# Side-chain swaps in a minibinder for a Brevibacillus KWG repeat protein

A tryptophan stands on one of the strands of this site, in a neighbourhood rich in phenylalanines, valines and isoleucines. The target is a KWG repeat protein from Brevibacillus, possibly just one domain of it, and the design is a minibinder of 67 residues. Every structure and binding effect here is a computational prediction, and none is a laboratory measurement.

Target sequence: MIKPQFDQANKFVNRIAKVMINGKVAYINEKGKVLLKTAYTEAGDFHQGLAWILSNGKVGYIDTKGKLVIKPRFEPDYGMDTSAGDFQSNGLAPALLNGKWGFINKKGVWVIKPQFAWVRSISPAGFAVVGVQ

Starting binder: SKTIDFDPDNFTPAERERVDRFAERAVRELIAEAGDLPSLIVTRVEPGPGGLARLELTLTPIAAFAQ

Predicted complex (target, then binder):
């Protein structure tokens, strides 16, 4: 059986892997079946049913069917790391706005308003280390 | 919270390693202290005694930010 051609190799996260098809992000299962094709050139893996996407220079989130659940409005992290935009098991994700980090819920609503200079997520319990300065 | 003081004017590689090891241990201890309570570990560098700097790591429940 000939599998579809993929531009980059990626790890499976929760049995879904992010791949590139013709320069766009897509998601496959462990058998190589394409589960979702997107129009985005940059996106994260699915965590807690949501994946970040980059659109017009801003970060938003899609569900596993590709529906935009959180409109693009957060800043991308061009800094050092991370999987910083991934939702954690506690249902929150770090998000960057006006140069500061806060934490949003799955509806994109601030649970912790932007106030930290940096963030580092710690698996598995959904802890994060944040810096005020 | 957990704290360590260091000399910001003499922050050698050895001092950086000492502070890093302290911070790594502090994070593990704070996670254990949190149990099942959703929390952040908030770090802050502030003035310490005698011209030193103080790194402080504080376990803060997420609910504390919902005021």
């Amino acid at each position: 059986m000939i599998k579809p051609q993929f531009d980059q190799a990626n790890k499976f996260v929760n049995r879904i892997a992010k791949v590139m098809i013709n320069g766009k992000v897509a998601y496959i299962n462990e058998k190589g079946k394409v589960l979702l094709k997107t129009a985005y050139t940059e996106a994260g893996d699915f965590h807690q049913g949501l994946a970040w996407i980059l659109s017009n220079g801003k970060v938003g989130y899609i569900d596993t069917k590709g529906k935009l659940v959180i409109k693009p409005r957060f800043e991308p992290d061009y800094g050092m790391d991370t999987s910083a935009g991934d939702f954690q098991s506690n249902g929150l994700a770090p998000a960057l706005l006006n140069g500061k980090w806060g934490f949003i819920n799955k509806k994109g609503v601030w649970v912790i308003k932007p106030q930290f200079a940096w963030v580092r997520s710690i698996s598995p319990a959904g802890f994060a280390v944040v810096g005020v300065q | 919270s957990k704290t360590i003081d260091f000399d910001p004017d003499n922050f050698t590689p050895a001092e950086r390693e000492r502070v890093d090891r302290f911070a790594e241990r502090a994070v593990r201890e704070l996670i254990a202290e949190a149990g099942d309570l959703p929390s952040l570990i908030v770090t802050r560098v502030e003035p310490g005694p005698g011209g030193l700097a103080r790194l402080e790591l504080t376990l803060t429940p997420i609910a504390a930010f919902a005021q």

The binder's second strand pairs with the target's backbone at A128, V130 and V132, passing close to that tryptophan, W118. Its first helix lies against target I122, F127 and V129, and its second against L92, I112, Q115 and F116. Each variant carries one swap in the binder and is compared with the parent sequence, the best design up to that point.

## 1. V42A

Binder V42, in the pairing strand, rests on target V130. In the V42A variant, predicted recognition of the target is poorer. Alanine only grazes V130 and V132, so valine's extra methyl groups probably supply useful hydrophobic contact. The parent keeps V42.

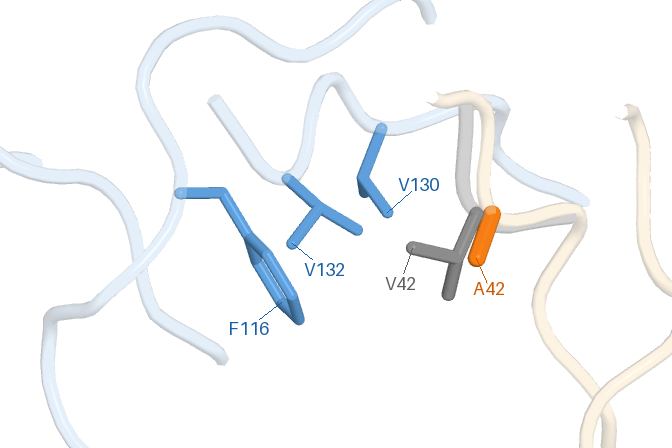
The V42A swap beside target F116, V130 and V132, with the old side chain gray, the new one orange and the target's residues blue. These views use one predicted model apiece and draw its polar contacts as dashes; the description keeps to bonds found in a majority of the models.

## 2. S39N

Binder S39, on the same strand, just brushes target F127. What S39N produces is weaker predicted binding. Asparagine sits more fully against F127, and binder I41 also picks up that ring, so the contacts do not explain the loss. Serine stays.

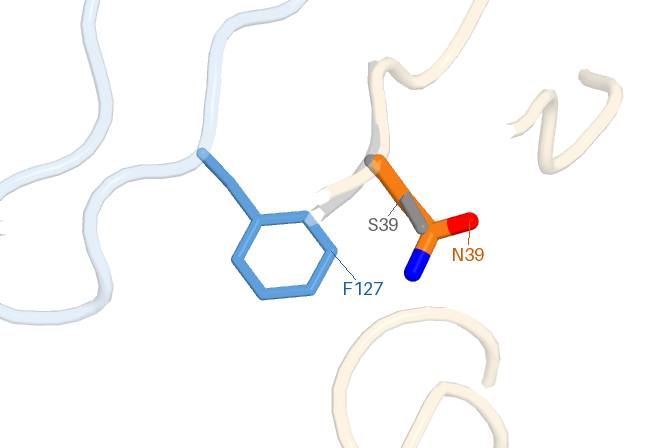
The S39N swap beside target F127.

## 3. L40I

Binder L40 nestles among target F103, I112, F116 and V130. The L40I variant is predicted to bind about as well as the parent. Isoleucine gives up I112 but holds the others, apparently an adequate substitute of the same size and greasiness. With no gain, the swap is not adopted.

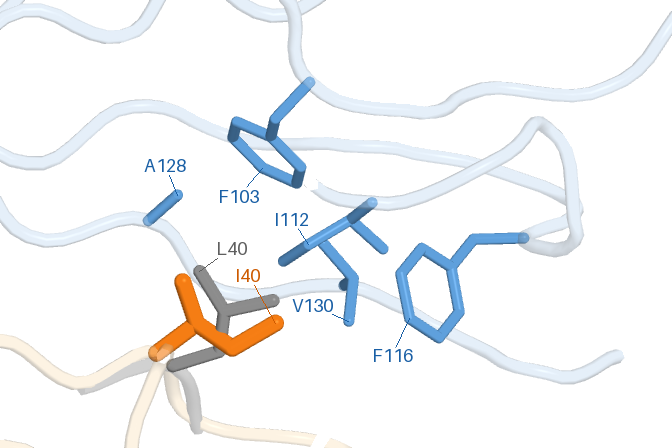
The L40I swap among target F103, I112, F116, A128 and V130.

## 4. V45I

Farther along the strand, binder V45 makes only glancing contact with target Q133. In the V45I variant, predicted recognition is intact. Isoleucine is just as distant, which suggests that the position is peripheral. The parent is unchanged.

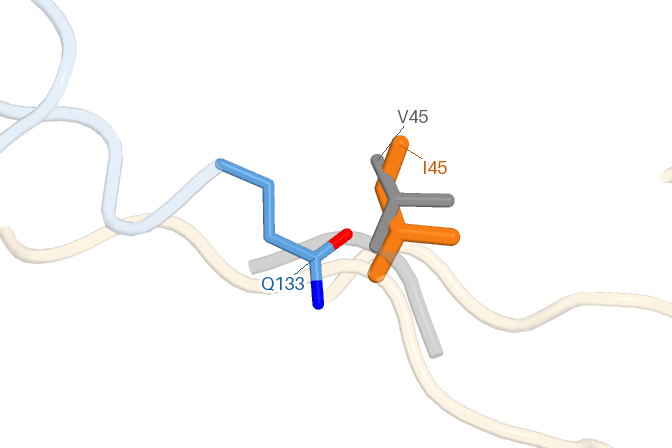
The V45I swap near target Q133.

## 5. T43V

Binder T43 leans on target W118 and pairs through its backbone with V130 and V132, with a further hydrogen bond to the V130 backbone. T43V leaves computed binding essentially unaltered. Valine, nearly the same shape, keeps W118 and the pairing, while the extra hydrogen bond goes, as does the contact between binder V27 and target V129. Neither seems essential, but nothing is gained and T43 remains for now.

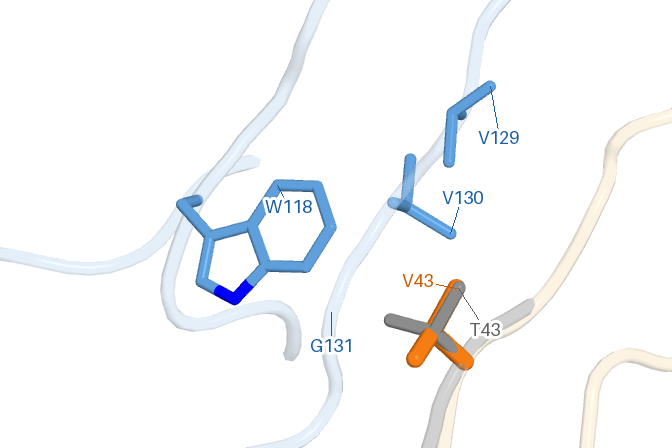
The T43V swap beside target W118, V129, V130 and G131.

## 6. T43S

This swap removes the methyl group from the same threonine beside target W118. The T43S variant is predicted to bind the target better. Serine keeps and loses the same contacts as valine, so these alone cannot account for the gain. A smaller, unbranched side chain may let the strand settle more comfortably beside the indole ring. T43S enters the parent sequence.

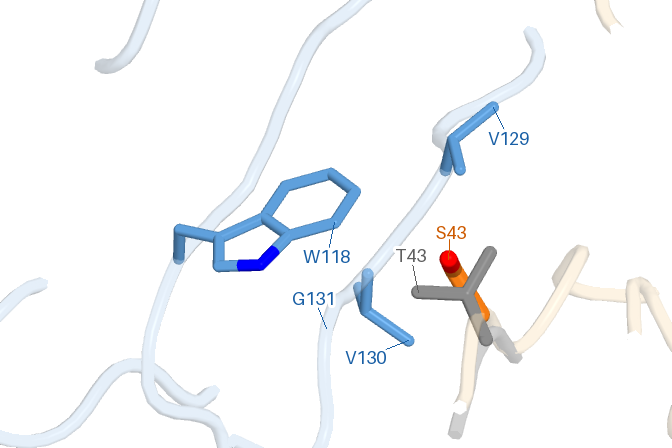
The T43S swap beside target W118, V129, V130 and G131.

## 7. I41M

Binder I41 lies against target F127 and V129, and its backbone hydrogen-bonds to A128 and V130. In the I41M variant, predicted recognition is much poorer. No reliable bound arrangement emerges, so there are no new contacts to read. Beta-branched isoleucine favors a strand conformation, and flexible methionine may support the pairing less well. I41 is retained.

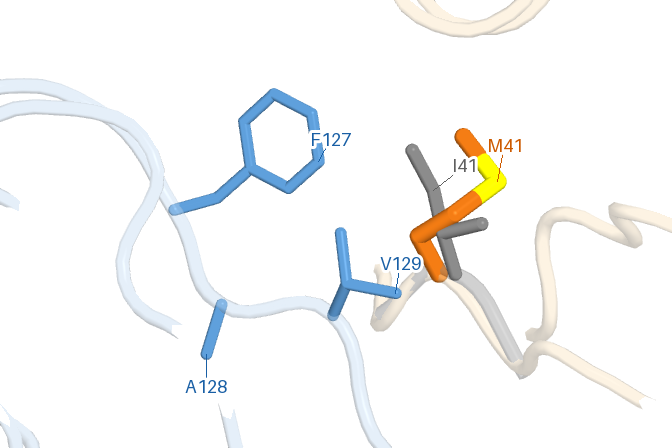
The I41M swap with target F127, A128 and V129.

## 8. V27W

In the parent, binder V27 of the first helix is only lightly in touch with target I122 and V129. What V27W produces is weaker predicted binding. Tryptophan engages both and reaches R120 too, but more contact need not mean a better fit, and its bulk may disturb the seating of the helix. Valine stays.

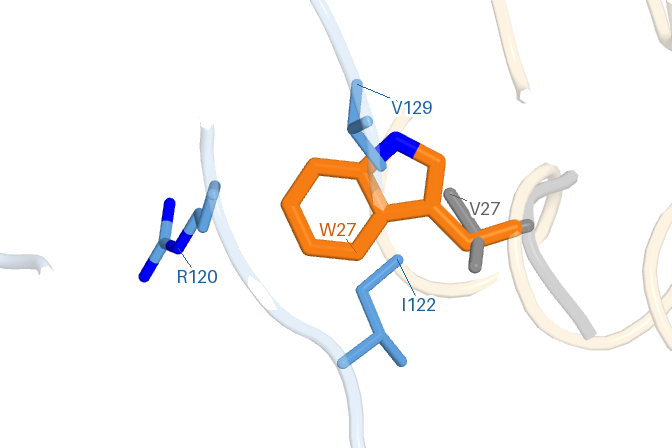
The V27W swap beside target R120, I122 and V129.

## 9. I41Y

Here an aromatic ring replaces the binder isoleucine that meets target F127 and V129. The I41Y variant is predicted to bind far worse. As with methionine, the binder cannot be placed with confidence. Both replacements are longer and lack the beta branch, so isoleucine's compact shape is probably what matters, and the parent keeps it.

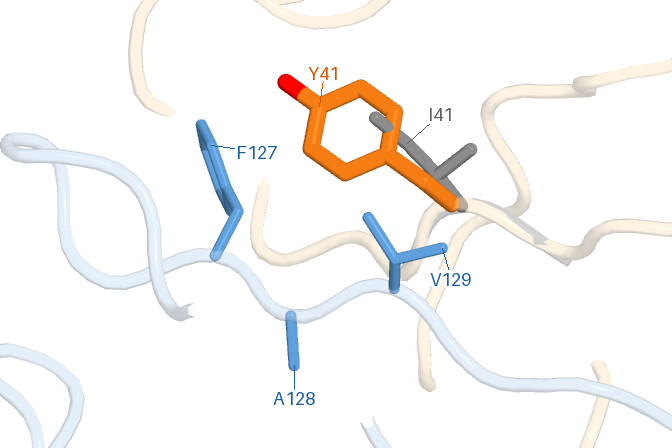
The I41Y swap with target F127, A128 and V129.

## 10. L40Y

Binder L40 still occupies the hydrophobic patch formed by target F103, I112, F116 and V130. In the L40Y variant, predicted recognition is better. Tyrosine keeps F103 and I112, trades F116 and V130 for F127 and A128, and hydrogen-bonds to N90, while binder I62 loses touch with I112. The likely advantage is a ring that covers nonpolar surface and delivers a hydroxyl to a polar loop residue. L40Y joins T43S in the parent.

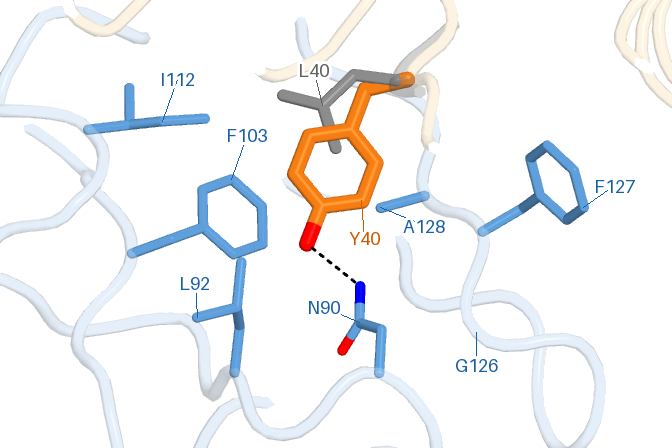
The L40Y swap among target N90, L92, F103, I112, G126, F127 and A128.

## 11. R44W

Binder R44 lies across target V132 at one end of the paired segment. R44W produces much weaker predicted binding, with no dependable model of the complex. A rigid indole may not fit where arginine can bend, or the charge may matter, and this variant cannot tell us which. R44 is kept.

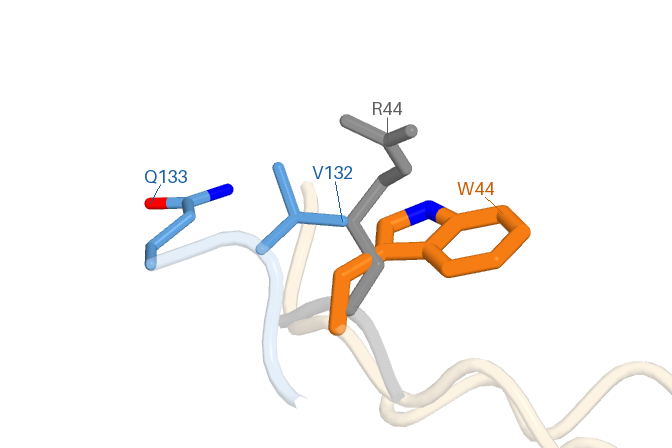
The R44W swap with target V132 and Q133.

## 12. A34L

Binder A34, in the first helix, sets its methyl group against target F127. The A34L variant is predicted to bind far worse. Leucine touches the same ring and finds no new partner. I suspect that the helix comes too close here to accommodate it. The parent retains alanine.

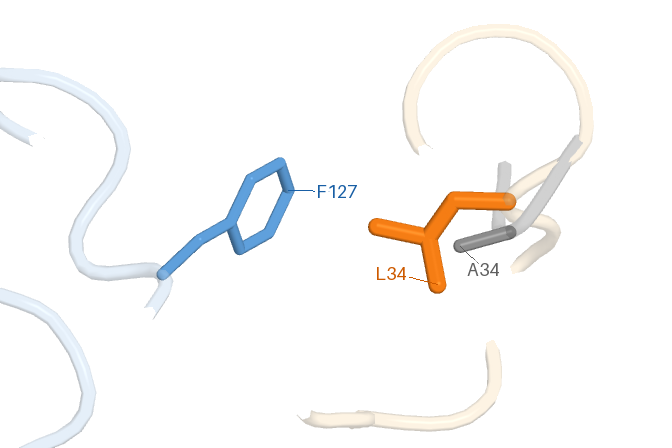
The A34L swap beside target F127.

## 13. F65D

Binder F65, in the second helix, covers target I112 and F116. In the F65D variant, predicted recognition is much poorer. Aspartate makes no lasting contact, as one might expect of a charge facing a greasy surface. The effects spread: binder Y40 leaves N90, F103 and F127 for F116 and V130, and I41 picks up F127. This suggests that the helix contact helps position the whole binder. The swap is dropped.

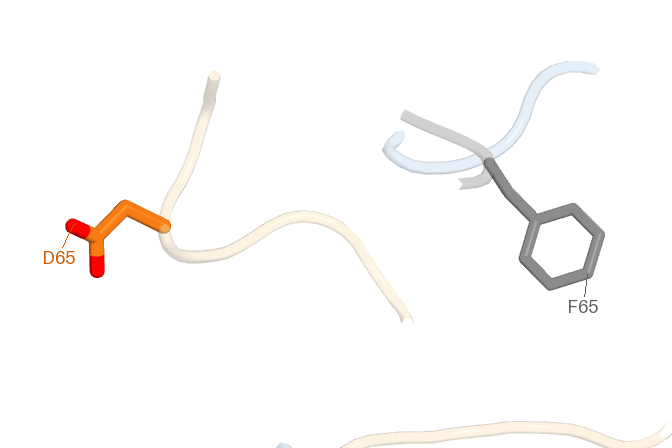
The F65D swap, with the old binder laid onto the new pose and no target residue close enough to be drawn.

## 14. Y40V

Binder Y40 hydrogen-bonds to target N90 and sits among F103, I112, F127 and A128. What Y40V produces is weaker predicted binding. Valine reaches only F103. Binder V27, I62 and F65 gain contact with target V129, I112 and Q115 respectively, but this apparently cannot make up for the ring and its hydroxyl. Y40 stays.

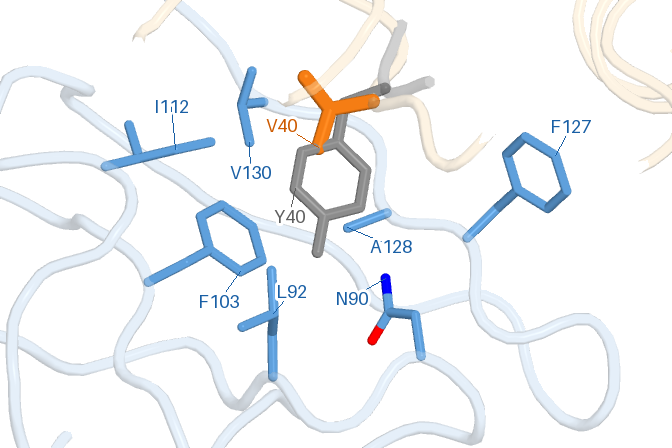
The Y40V swap among target N90, L92, F103, I112, F127, A128 and V130.

## 15. S39E

This swap puts a carboxylate where binder S39 skims target F127. The S39E variant is predicted to bind far worse. Glutamate only brushes G126 and F127, and binder I62 regains I112, which says little about the cause. Taken with asparagine, the result suggests that added size is unwelcome here, and an unpaired charge more so. Serine is retained.

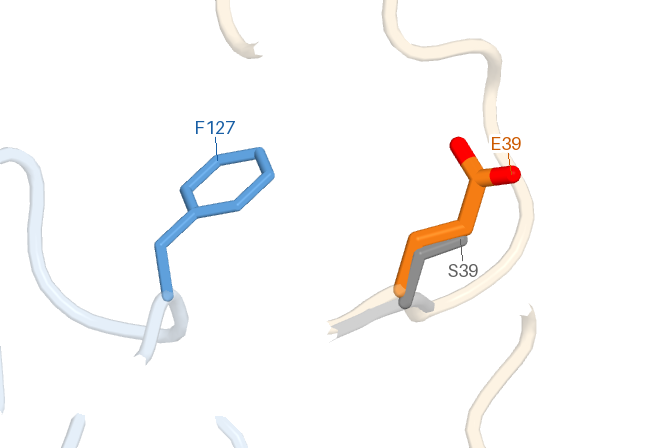
The S39E swap beside target F127.

## 16. S43L

Binder S43 sits against target W118 and pairs with V130 and V132. In the S43L variant, predicted recognition is much poorer. Leucine touches W118 and V129, but backbone pairing with V132 is lost. Its bulk probably pries the strands apart, which fits serine doing best and threonine and valine falling in between. S43 remains.

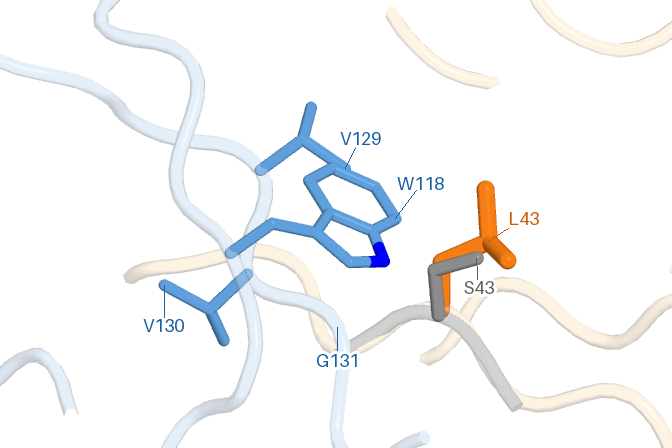
The S43L swap beside target W118, V129, V130 and G131.

## 17. F65L

This time the binder phenylalanine against target I112 and F116 gives way to an aliphatic residue. What F65L produces is tighter predicted binding. Leucine holds I112 and releases F116, while binder A66 now meets target V111 and binder I31 meets P124. Unlike aspartate, leucine keeps the contact hydrophobic, and its smaller size may let both helices seat better. F65L is carried into the parent.

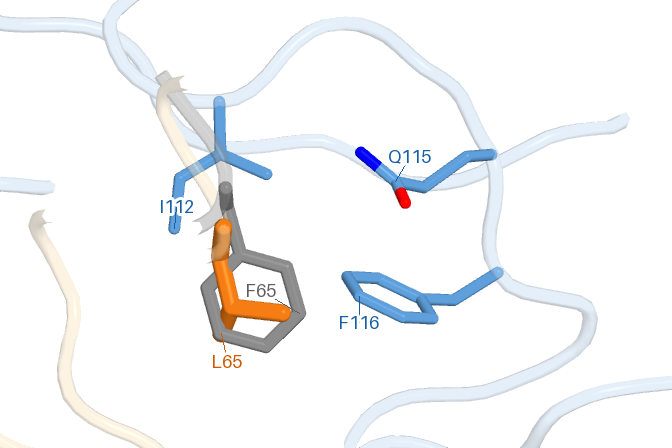
The F65L swap beside target I112, Q115 and F116.

## 18. A34L

Binder A34 still rests on target F127, now in a parent that carries L65. This A34L variant is predicted to bind worse, though by a smaller margin than before. Leucine again touches only F127, while binder I31 loses P124 and V27 gains V129, consistent with the larger side chain nudging the helix. Alanine stays.

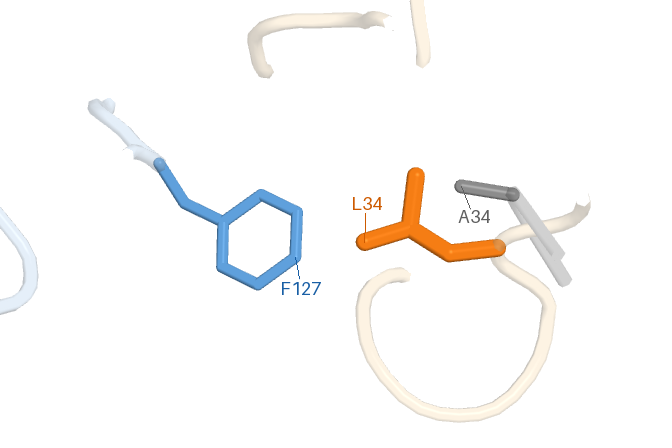
The A34L swap, in the parent carrying L65, beside target F127.

## The resulting design

The best design combines L40Y, T43S and F65L: SKTIDFDPDNFTPAERERVDRFAERAVRELIAEAGDLPSYIVSRVEPGPGGLARLELTLTPIAALAQ

It is predicted to bind far better than the starting binder, and its interface is modelled with confidence. In this model, binder Y40 hydrogen-bonds to target Q88 as well as N90.

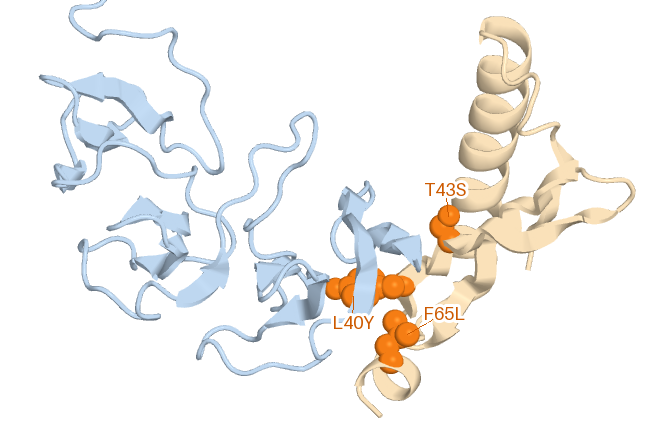
The whole final complex, with the target pale blue, the binder pale orange and the side chains that differ from the start as orange spheres.

## What this target wants

The predictions favor a binder strand that pairs with target A128, V130 and V132 through positions 41 and 43. Along that strand they favor tyrosine at 40, with its ring among target F103, I112, F127 and A128 and its hydroxyl toward Q88 and N90. They also favor beta-branched isoleucine at 41 against V129, valine at 42 against V130, and a small serine at 43 beside W118.

On the helices, the preference is for hydrophobic residues of modest size. Binder A34 rests on target F127, and L65 on I112. Binder I31, I62 and A66 complete the modelled interface, although none was varied.

The predictions discourage added bulk at binder positions 27, 34, 39, 41 and 43, tryptophan at 44, acidic residues at 39 and 65, and shrinking 40 to valine or 42 to alanine. On this target, they reward a close fit around the paired strand more consistently than they reward extra contact.